Side-chain changes in a minibinder against competence protein ComFB

Target, ComFB from Eubacteriales (possibly a single domain): MYHLKNYMEILVDEILPGMLVKENTICKCERCVMDIKAIALNRLPAKYIVSDIGEIYRRYDELGKQLEIDVMEAIMRAIELVKLYPKHDA

Starting 74-residue binder: GLPALEELARQNRSMRKLWRVYQYYADGMTDEQLAEVEEIDRKAASGEIDVNQAISQLLDVVRRPRKSLARAAQ

The two are predicted to dock like this:
Amino acid sequence: MYHLKNYMEILVDEILPGMLVKENTICKCERCVMDIKAIALNRLPAKYIVSDIGEIYRRYDELGKQLEIDVMEAIMRAIELVKLYPKHDA
Amino acid sequence: GLPALEELARQNRSMRKLWRVYQYYADGMTDEQLAEVEEIDRKAASGEIDVNQAISQLLDVVRRPRKSLARAAQ
Repeated sequence: MYHLKNYMEILVDEILPGMLVKENTICKCERCVMDIKAIALNRLPAKYIVSDIGEIYRRYDELGKQLEIDVMEAIMRAIELVKLYPKHDA
Repeated sequence: GLPALEELARQNRSMRKLWRVYQYYADGMTDEQLAEVEEIDRKAASGEIDVNQAISQLLDVVRRPRKSLARAAQ
């Protein structure tokens, strides 16, 4: 069973909730959260993979901490932008 | 305060990014979390840990605590 996925989307989906729970001054509505995700992904180089369960585990072992840090930084910068320019009413 | 980690951040791109994330969240950290970061700085300053170990340990503090529990349970 194979899927074509941008690995950066997988990482953002795993990391963003933990970073948002630490925020107490940002709007956490659906639009603002989606804006954060979009901005973070646009700062990250796309990494398309064809994945199955075994491939996912191998990728995590090889790429781990450096990619996680890159994603955390991209999310942090996205949060900073959405704090300044929230777009709730679109 | 954290001169060894700050120096590592000048020298290493991954540590520099992690340092920025740490600074972003530092105001919200507990005294216990801040004490862990100070201990990482001390170990880096003495040469007990290298830059890759410092990255791993600081990352454990910055993200959810579950991954740092293995070291604490030691």

The site is a largely helical surface where the target's hydrophobic Met19, Ile69, Met72 and Met76 lie among charged residues such as Lys22, Lys65, Glu68, Asp70 and Glu73. The binder meets it with helices 2 and 4. All structures and binding effects described here are computed, not measured. Each trial mutates the incumbent, the best binder so far.

Trial 1. R20Q with R63Q underperforms the starting design in silico. Binder Arg20 (helix 2) and Arg63 (helix 4) form salt bridges with target Glu73 and Glu68, respectively. The glutamines instead hydrogen-bond to target Arg77 and Glu68. Although a repulsion from Arg77 disappears, neutral amides apparently do not repay the lost charge pairs.

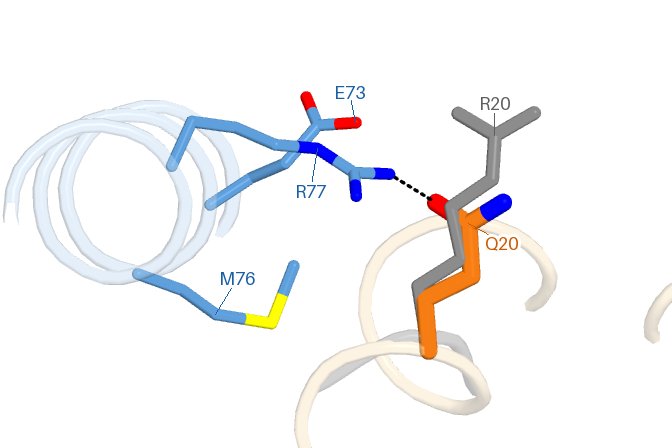
R20Q beside target Glu73, Met76 and Arg77, with the old side chain gray, the new one orange and target residues blue. Each close-up shows one of several predicted models, with close polar atoms joined by dashes; some don't hold up in repeat predictions, and the text doesn't count them.

Trial 2. L18I, R20Y and L59A together are predicted to be severely damaging, leaving no reliable bound arrangement. In the incumbent, binder Leu18 touches target Ile69, while Leu59 rests against target Lys65, Glu68, Ile69 and Met72. Alanine probably cannot fill that space, though the altered branching at 18 and lost charge at 20 may contribute.

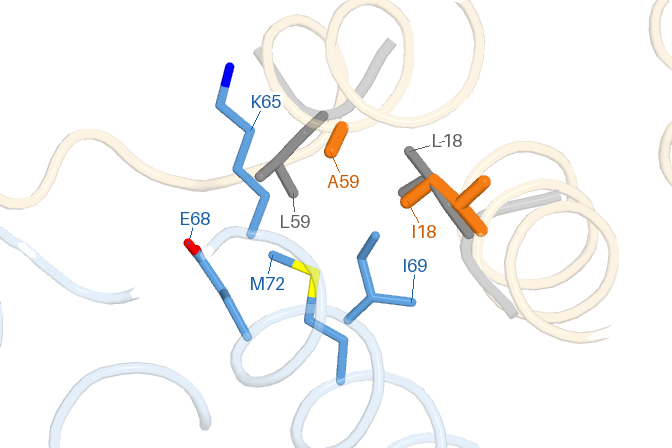
L59A and L18I with target Lys65, Glu68, Ile69 and Met72.

Trial 3. With K17R, Y24L and R63K, computed binding goes down sharply. The binder cannot be placed with confidence. Its salt bridges from 17 and 63 to target Asp70 and Glu68 may need particular side-chain lengths, since both charges are retained. Alternatively, leucine may poorly replace the Tyr24 ring against target Met76.

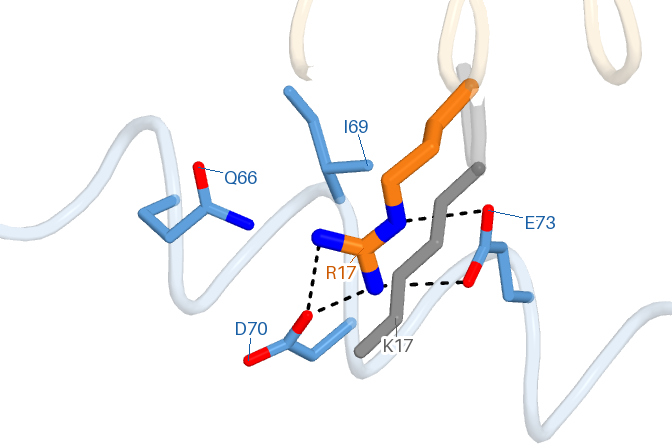
K17R near target Gln66, Ile69, Asp70 and Glu73.

Trial 4. The combination V21I, Y25H and I55V underperforms in silico. Binder Ile21 keeps valine's contacts with target Met72 and Glu73, and position 55 remains marginal. His25 retains target Lys22 but loses Met19, so reduced cover of that methionine is a plausible cost.

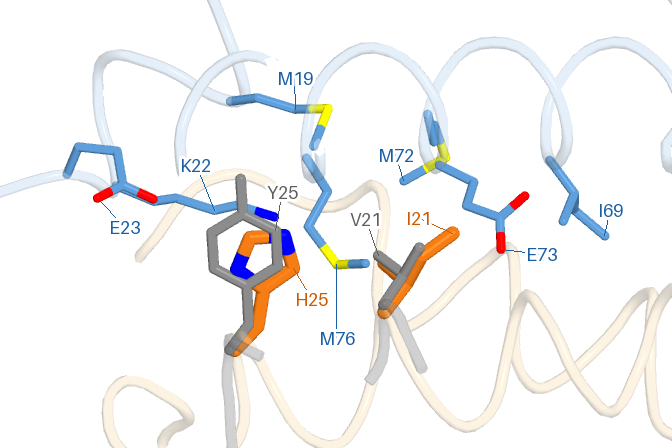
V21I and Y25H with target Met19, Lys22, Met72 and Glu73.

Trial 5. S14T with W19Y is predicted to be advantageous and becomes the incumbent. On helix 2, binder Ser14 only grazes the target, whereas threonine, with its extra methyl, settles against target Gln66. Neither residue at binder position 19 makes a lasting contact. Threonine offers the visible explanation, but its effect is not isolated.

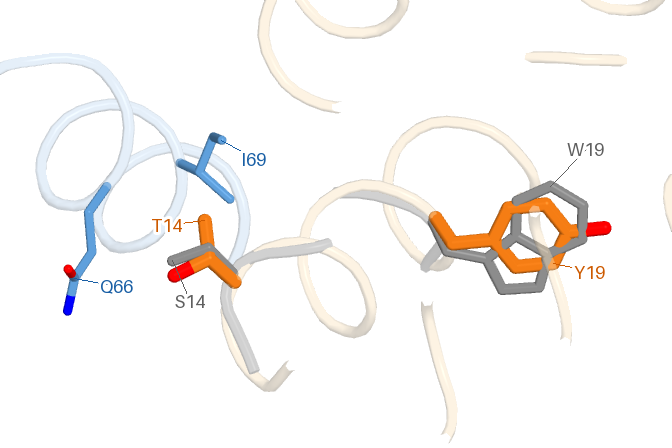
S14T and W19Y, shown with target Gln66 and Ile69.

Trial 6. Y25D and S56N lower computed binding substantially. Binder Asp25 gains a salt bridge with target Lys22 but gives up tyrosine's packing and its hydrogen bond to the target Met19 backbone. Asn56 hardly reaches target Lys65, and binder Tyr24 also loses contacts. An exposed charge pair seems a poor exchange for this packing.

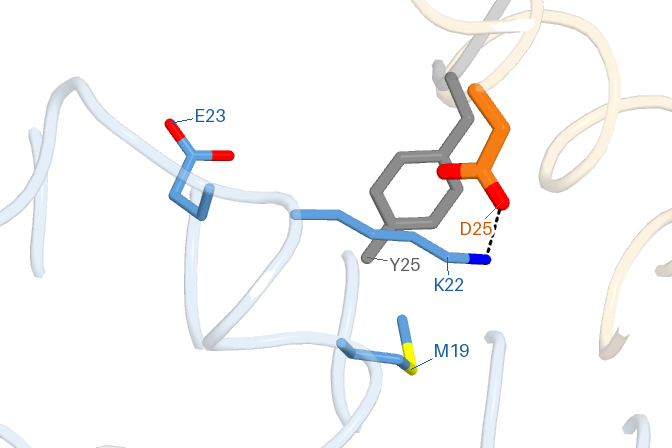
Y25D beside target Met19, Lys22 and Glu23.

Trial 7. R13P with S56D underperforms the incumbent in silico. Binder position 13 has no persistent target contact either way, but proline could disturb helix 2. Despite its complementary charge, Asp56 only brushes target Lys65, against which serine packs.

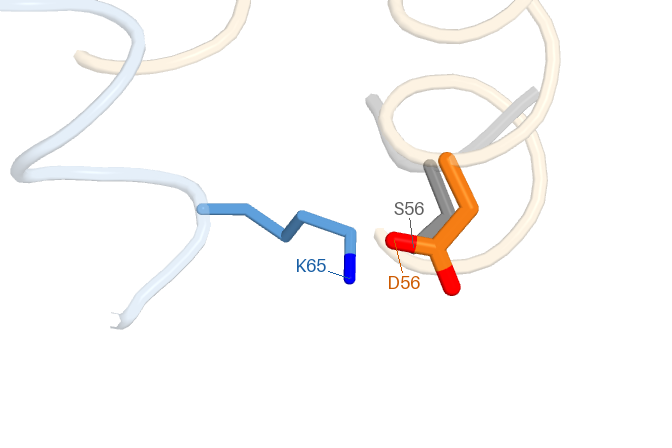
S56D next to target Lys65.

Trial 8. The pair K17L and R63H is predicted to be highly damaging. No dependable complex emerges. In the incumbent, binder Lys17 pairs with target Asp70 and Glu73, and Arg63 with target Glu68. Leucine and a mostly neutral histidine would likely leave these acids without partners.

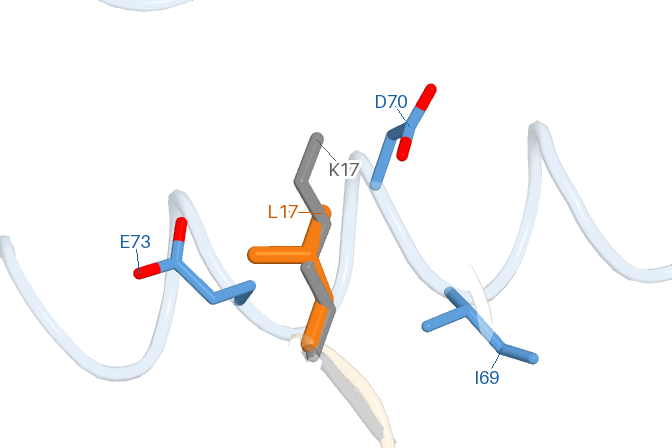
K17L near target Ile69, Asp70 and Glu73.

Trial 9. Computed binding goes down with T14N, Y24K and S56D. Binder Lys24 and Asp56 form salt bridges with target Glu80 and Lys65. However, Lys24 loses tyrosine's hydrogen bonds to target Glu23 and Lys83 and sits near the like-charged Lys83, while Asn14 loosens from target Gln66. These losses appear to outweigh the new bridges.

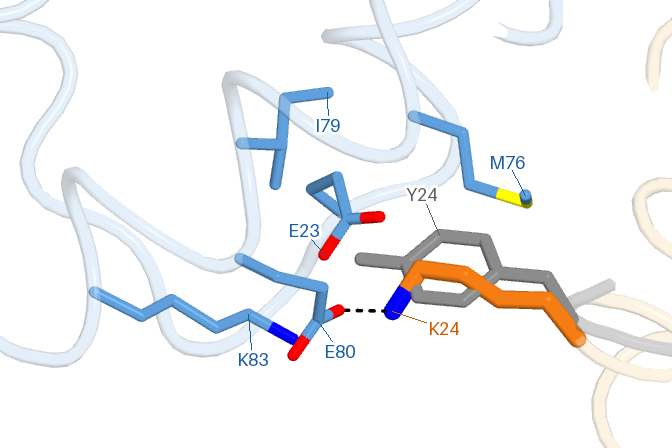
Y24K among target Glu23, Met76, Glu80 and Lys83.

Trial 10. L59M, R63Y and R64W, all on helix 4, underperform by a wide margin in silico. Binder Met59 loses target Lys65, Tyr63 trades the salt bridge to target Glu68 for packing on Ile15 and Met72, and Trp64 reaches target Lys22. The binder shifts, suggesting that the added rings do not fit its previous placement.

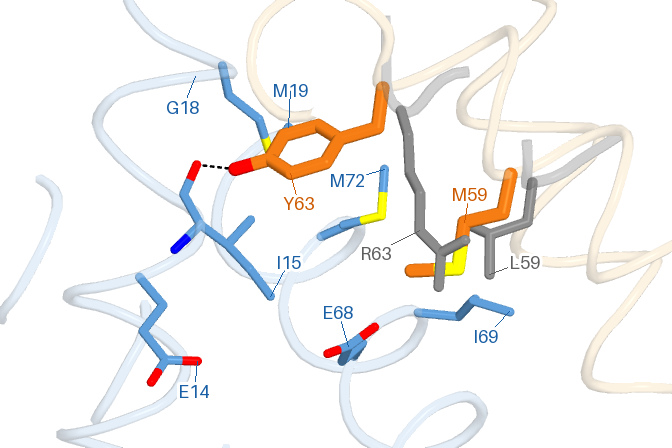
L59M and R63Y with target Ile15, Glu68, Ile69 and Met72.

Trial 11. Y25W with I55W is predicted to be damaging. Binder Trp25 keeps target Met19 and Lys22 but loses the backbone hydrogen bond. Trp55 newly reaches target Lys65, Gln66 and Ile69, while binder Thr14 and Ser56 lose their hold there. The bulky ring may displace existing contacts as it makes its own.

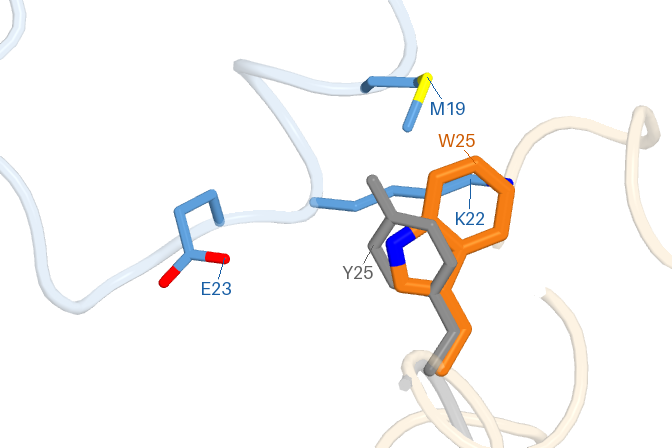
Y25W beside target Met19, Lys22 and Glu23.

Trial 12. Y24E, S56D and R64K produce a large drop in computed binding. Without a credible bound structure, the cause is uncertain. Binder Glu24 would replace a ring on target Met76 with a negative charge near target Glu23 and Glu80, making repulsion a reasonable suspect.

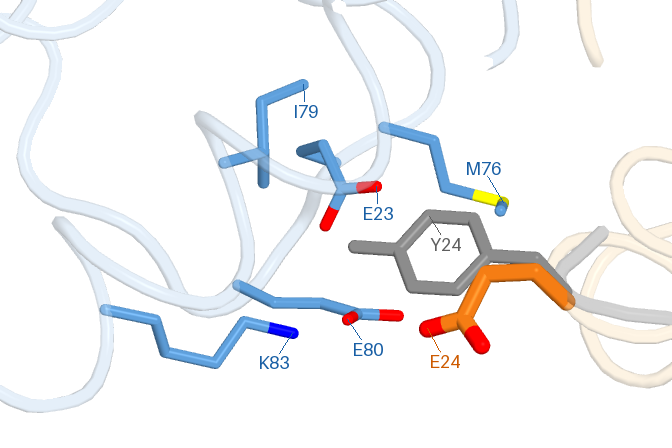
Y24E among target Glu23, Met76, Glu80 and Lys83.

Trial 13. The set T14N, Y25F and S56E underperforms in silico. Binder Asn14 exchanges packing for a hydrogen bond with target Gln66, and Glu56 touches target Lys65 without a salt bridge. Phe25 preserves packing but lacks the hydroxyl that bonds to the target Met19 backbone. Binder Tyr24 also loses its bond to target Lys83. No single cause stands out.

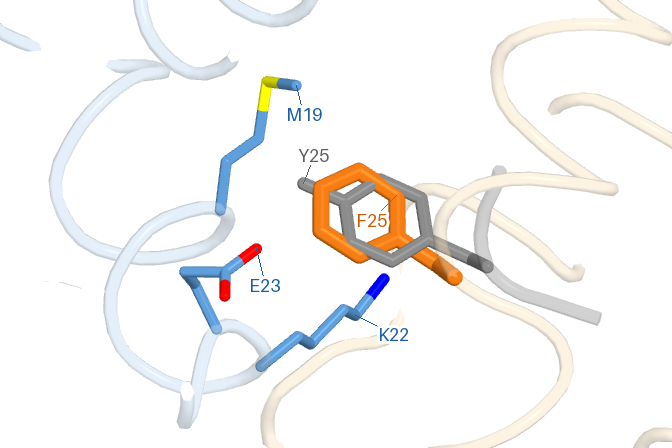
Y25F next to target Met19, Lys22 and Glu23.

Trial 14. L18W with R63Y is predicted to be very damaging, and the binder finds no convincing position. Tryptophan may be too large where binder Leu18 meets target Ile69, and tyrosine cannot reproduce the Arg63 salt bridge to target Glu68.

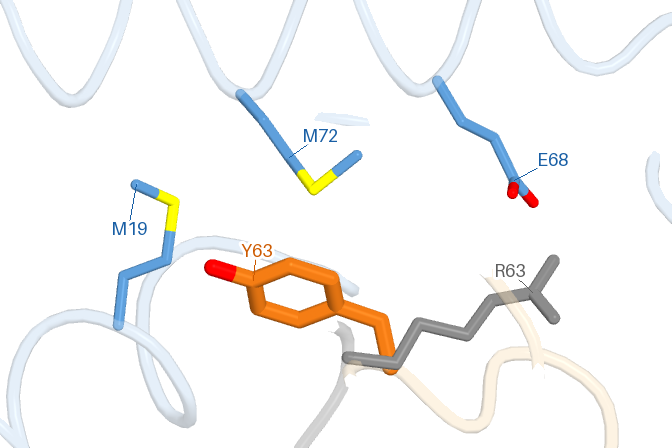
R63Y near target Met19, Glu68 and Met72.

Trial 15. Y24F, Y25M and R66I outperform the incumbent in silico and are carried forward. Binder Phe24 sheds tyrosine's side-chain hydrogen bonds but extends its packing to target Met19, Lys22 and Ile79, and its backbone bonds to Lys22. Met25 maintains packing on target Met19 and Lys22. On helix 4, Ile66 replaces an unengaged arginine and meets target Ile15, Met19 and Met72. Binder Asp27 gains a salt bridge to target Lys22, while Arg20 loses its bridge to target Glu73. Broader hydrophobic burial probably explains the joint gain.

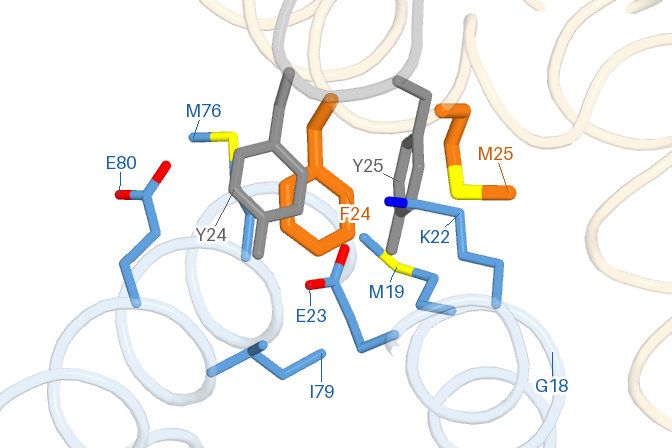
Y24F and Y25M with target Met19, Lys22, Met76 and Ile79.

Trial 16. With T14K, D27Y and A70N, computed binding goes down. Binder Lys14 leaves target Gln66 for Ile69, and Asn70 contacts target Tyr57 in place of Pro17. Tyr27 abandons the salt bridge to target Lys22, which binder Phe24 also releases. Weaker anchoring at Lys22 and Gln66 may be responsible.

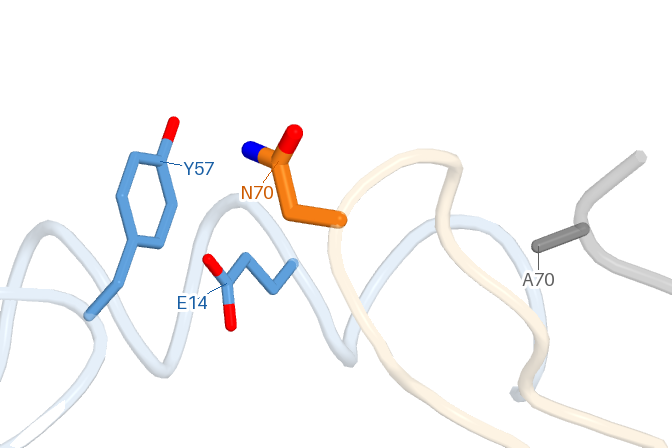
A70N near target Glu14 and Tyr57, with the old binder laid onto the new pose.

Trial 17. F24K with I55A underperforms markedly in silico. Binder Lys24 bridges to target Glu80 and keeps Met76, but loses Met19, Lys22, Glu23 and Ile79. Ala55 forfeits only a marginal contact with target Ile69. The lost ring is the likelier cause, consistent with trial 9.

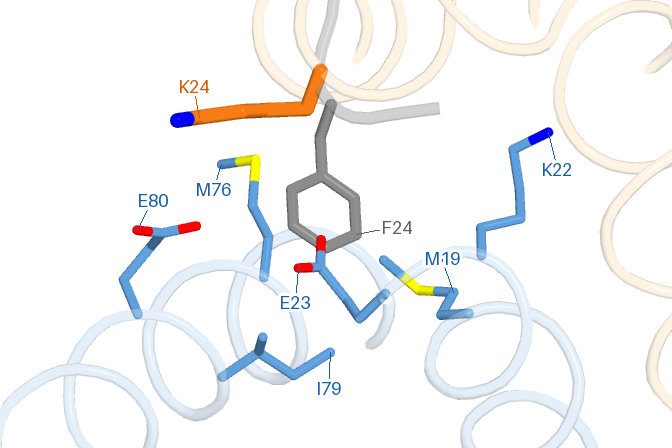
F24K among target Met19, Lys22, Met76, Ile79 and Glu80.

Trial 18. G28Q and S56W raise computed binding, giving a new incumbent. At the end of helix 2, binder Gln28 lies against target Lys22, which glycine scarcely reaches. Trp56 extends serine's contact with target Lys65 to Asp61 and Glu62, hydrogen-bonding to the latter. Both plausibly help by covering more surface at the edges of the site.

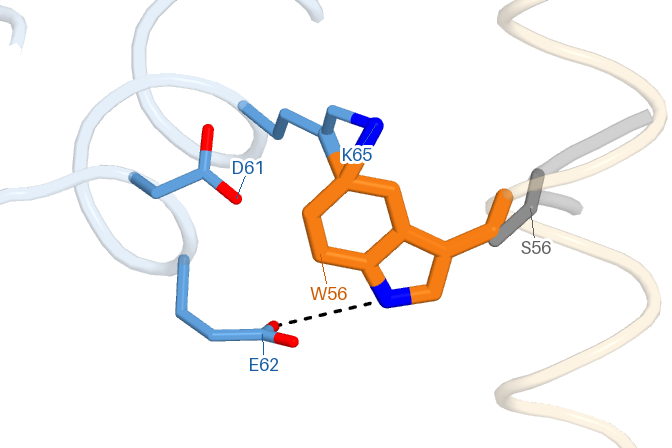
S56W beside target Asp61, Glu62 and Lys65.

Trial 19. F24Y with W56S is predicted to be tolerated, with about the same computed binding, and the incumbent stays. Binder Tyr24 loses target Ile79 but hydrogen-bonds to Glu23 and the Met19 backbone. Ser56 gives up target Asp61 and Glu62 but bonds to Lys65. New hydrogen bonds may offset the lost packing, so neither Phe24 nor Trp56 appears indispensable.

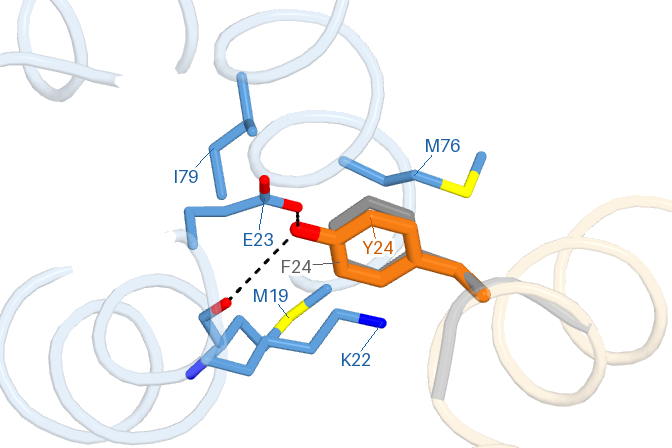
F24Y with target Met19, Lys22, Glu23, Met76 and Ile79.

The best design overall comes from trial 18 and carries S14T, W19Y, Y24F, Y25M, G28Q, S56W and R66I. It far outperforms the start in silico, with a confidently predicted interface.

Final binder: GLPALEELARQNRTMRKLYRVYQFMADQMTDEQLAEVEEIDRKAASGEIDVNQAIWQLLDVVRRPIKSLARAAQ

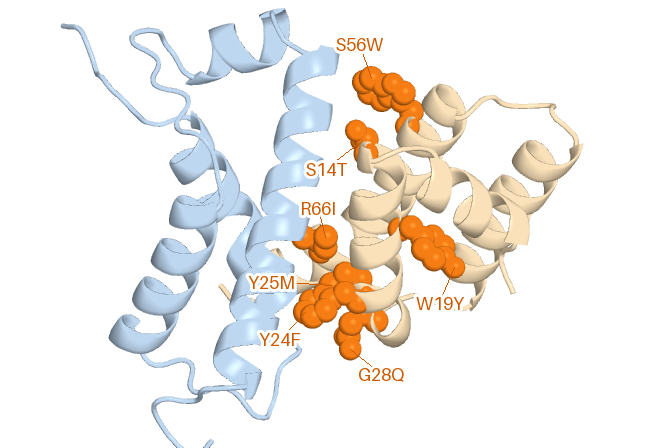
The final complex, with the target pale blue, the binder pale orange and side chains that differ from the start as orange spheres.

The predictions favor a hydrophobic centre with charged partners around it, although every trial combines mutations and individual preferences remain inferences. Binder Leu18, Val21 and Leu59 cover target Ile69 and Met72. An aromatic ring at 24, phenylalanine or tyrosine, together with Met25 and Ile66, covers the patch around target Met19 and Met76. Binder Lys17, Arg63 and Asp27 pair with target Asp70, Glu68 and Lys22, respectively. At the edges, Thr14 suits target Gln66, Gln28 suits target Lys22, and tryptophan or serine at 56 suits target Lys65.

The predictions disfavor designs that put a charge at binder position 24 or 25, an acid at 56 or proline in helix 2, and those that replace Lys17, Leu18, Leu59 or Arg63. On this surface, a new salt bridge does not appear to be worth the loss of established packing.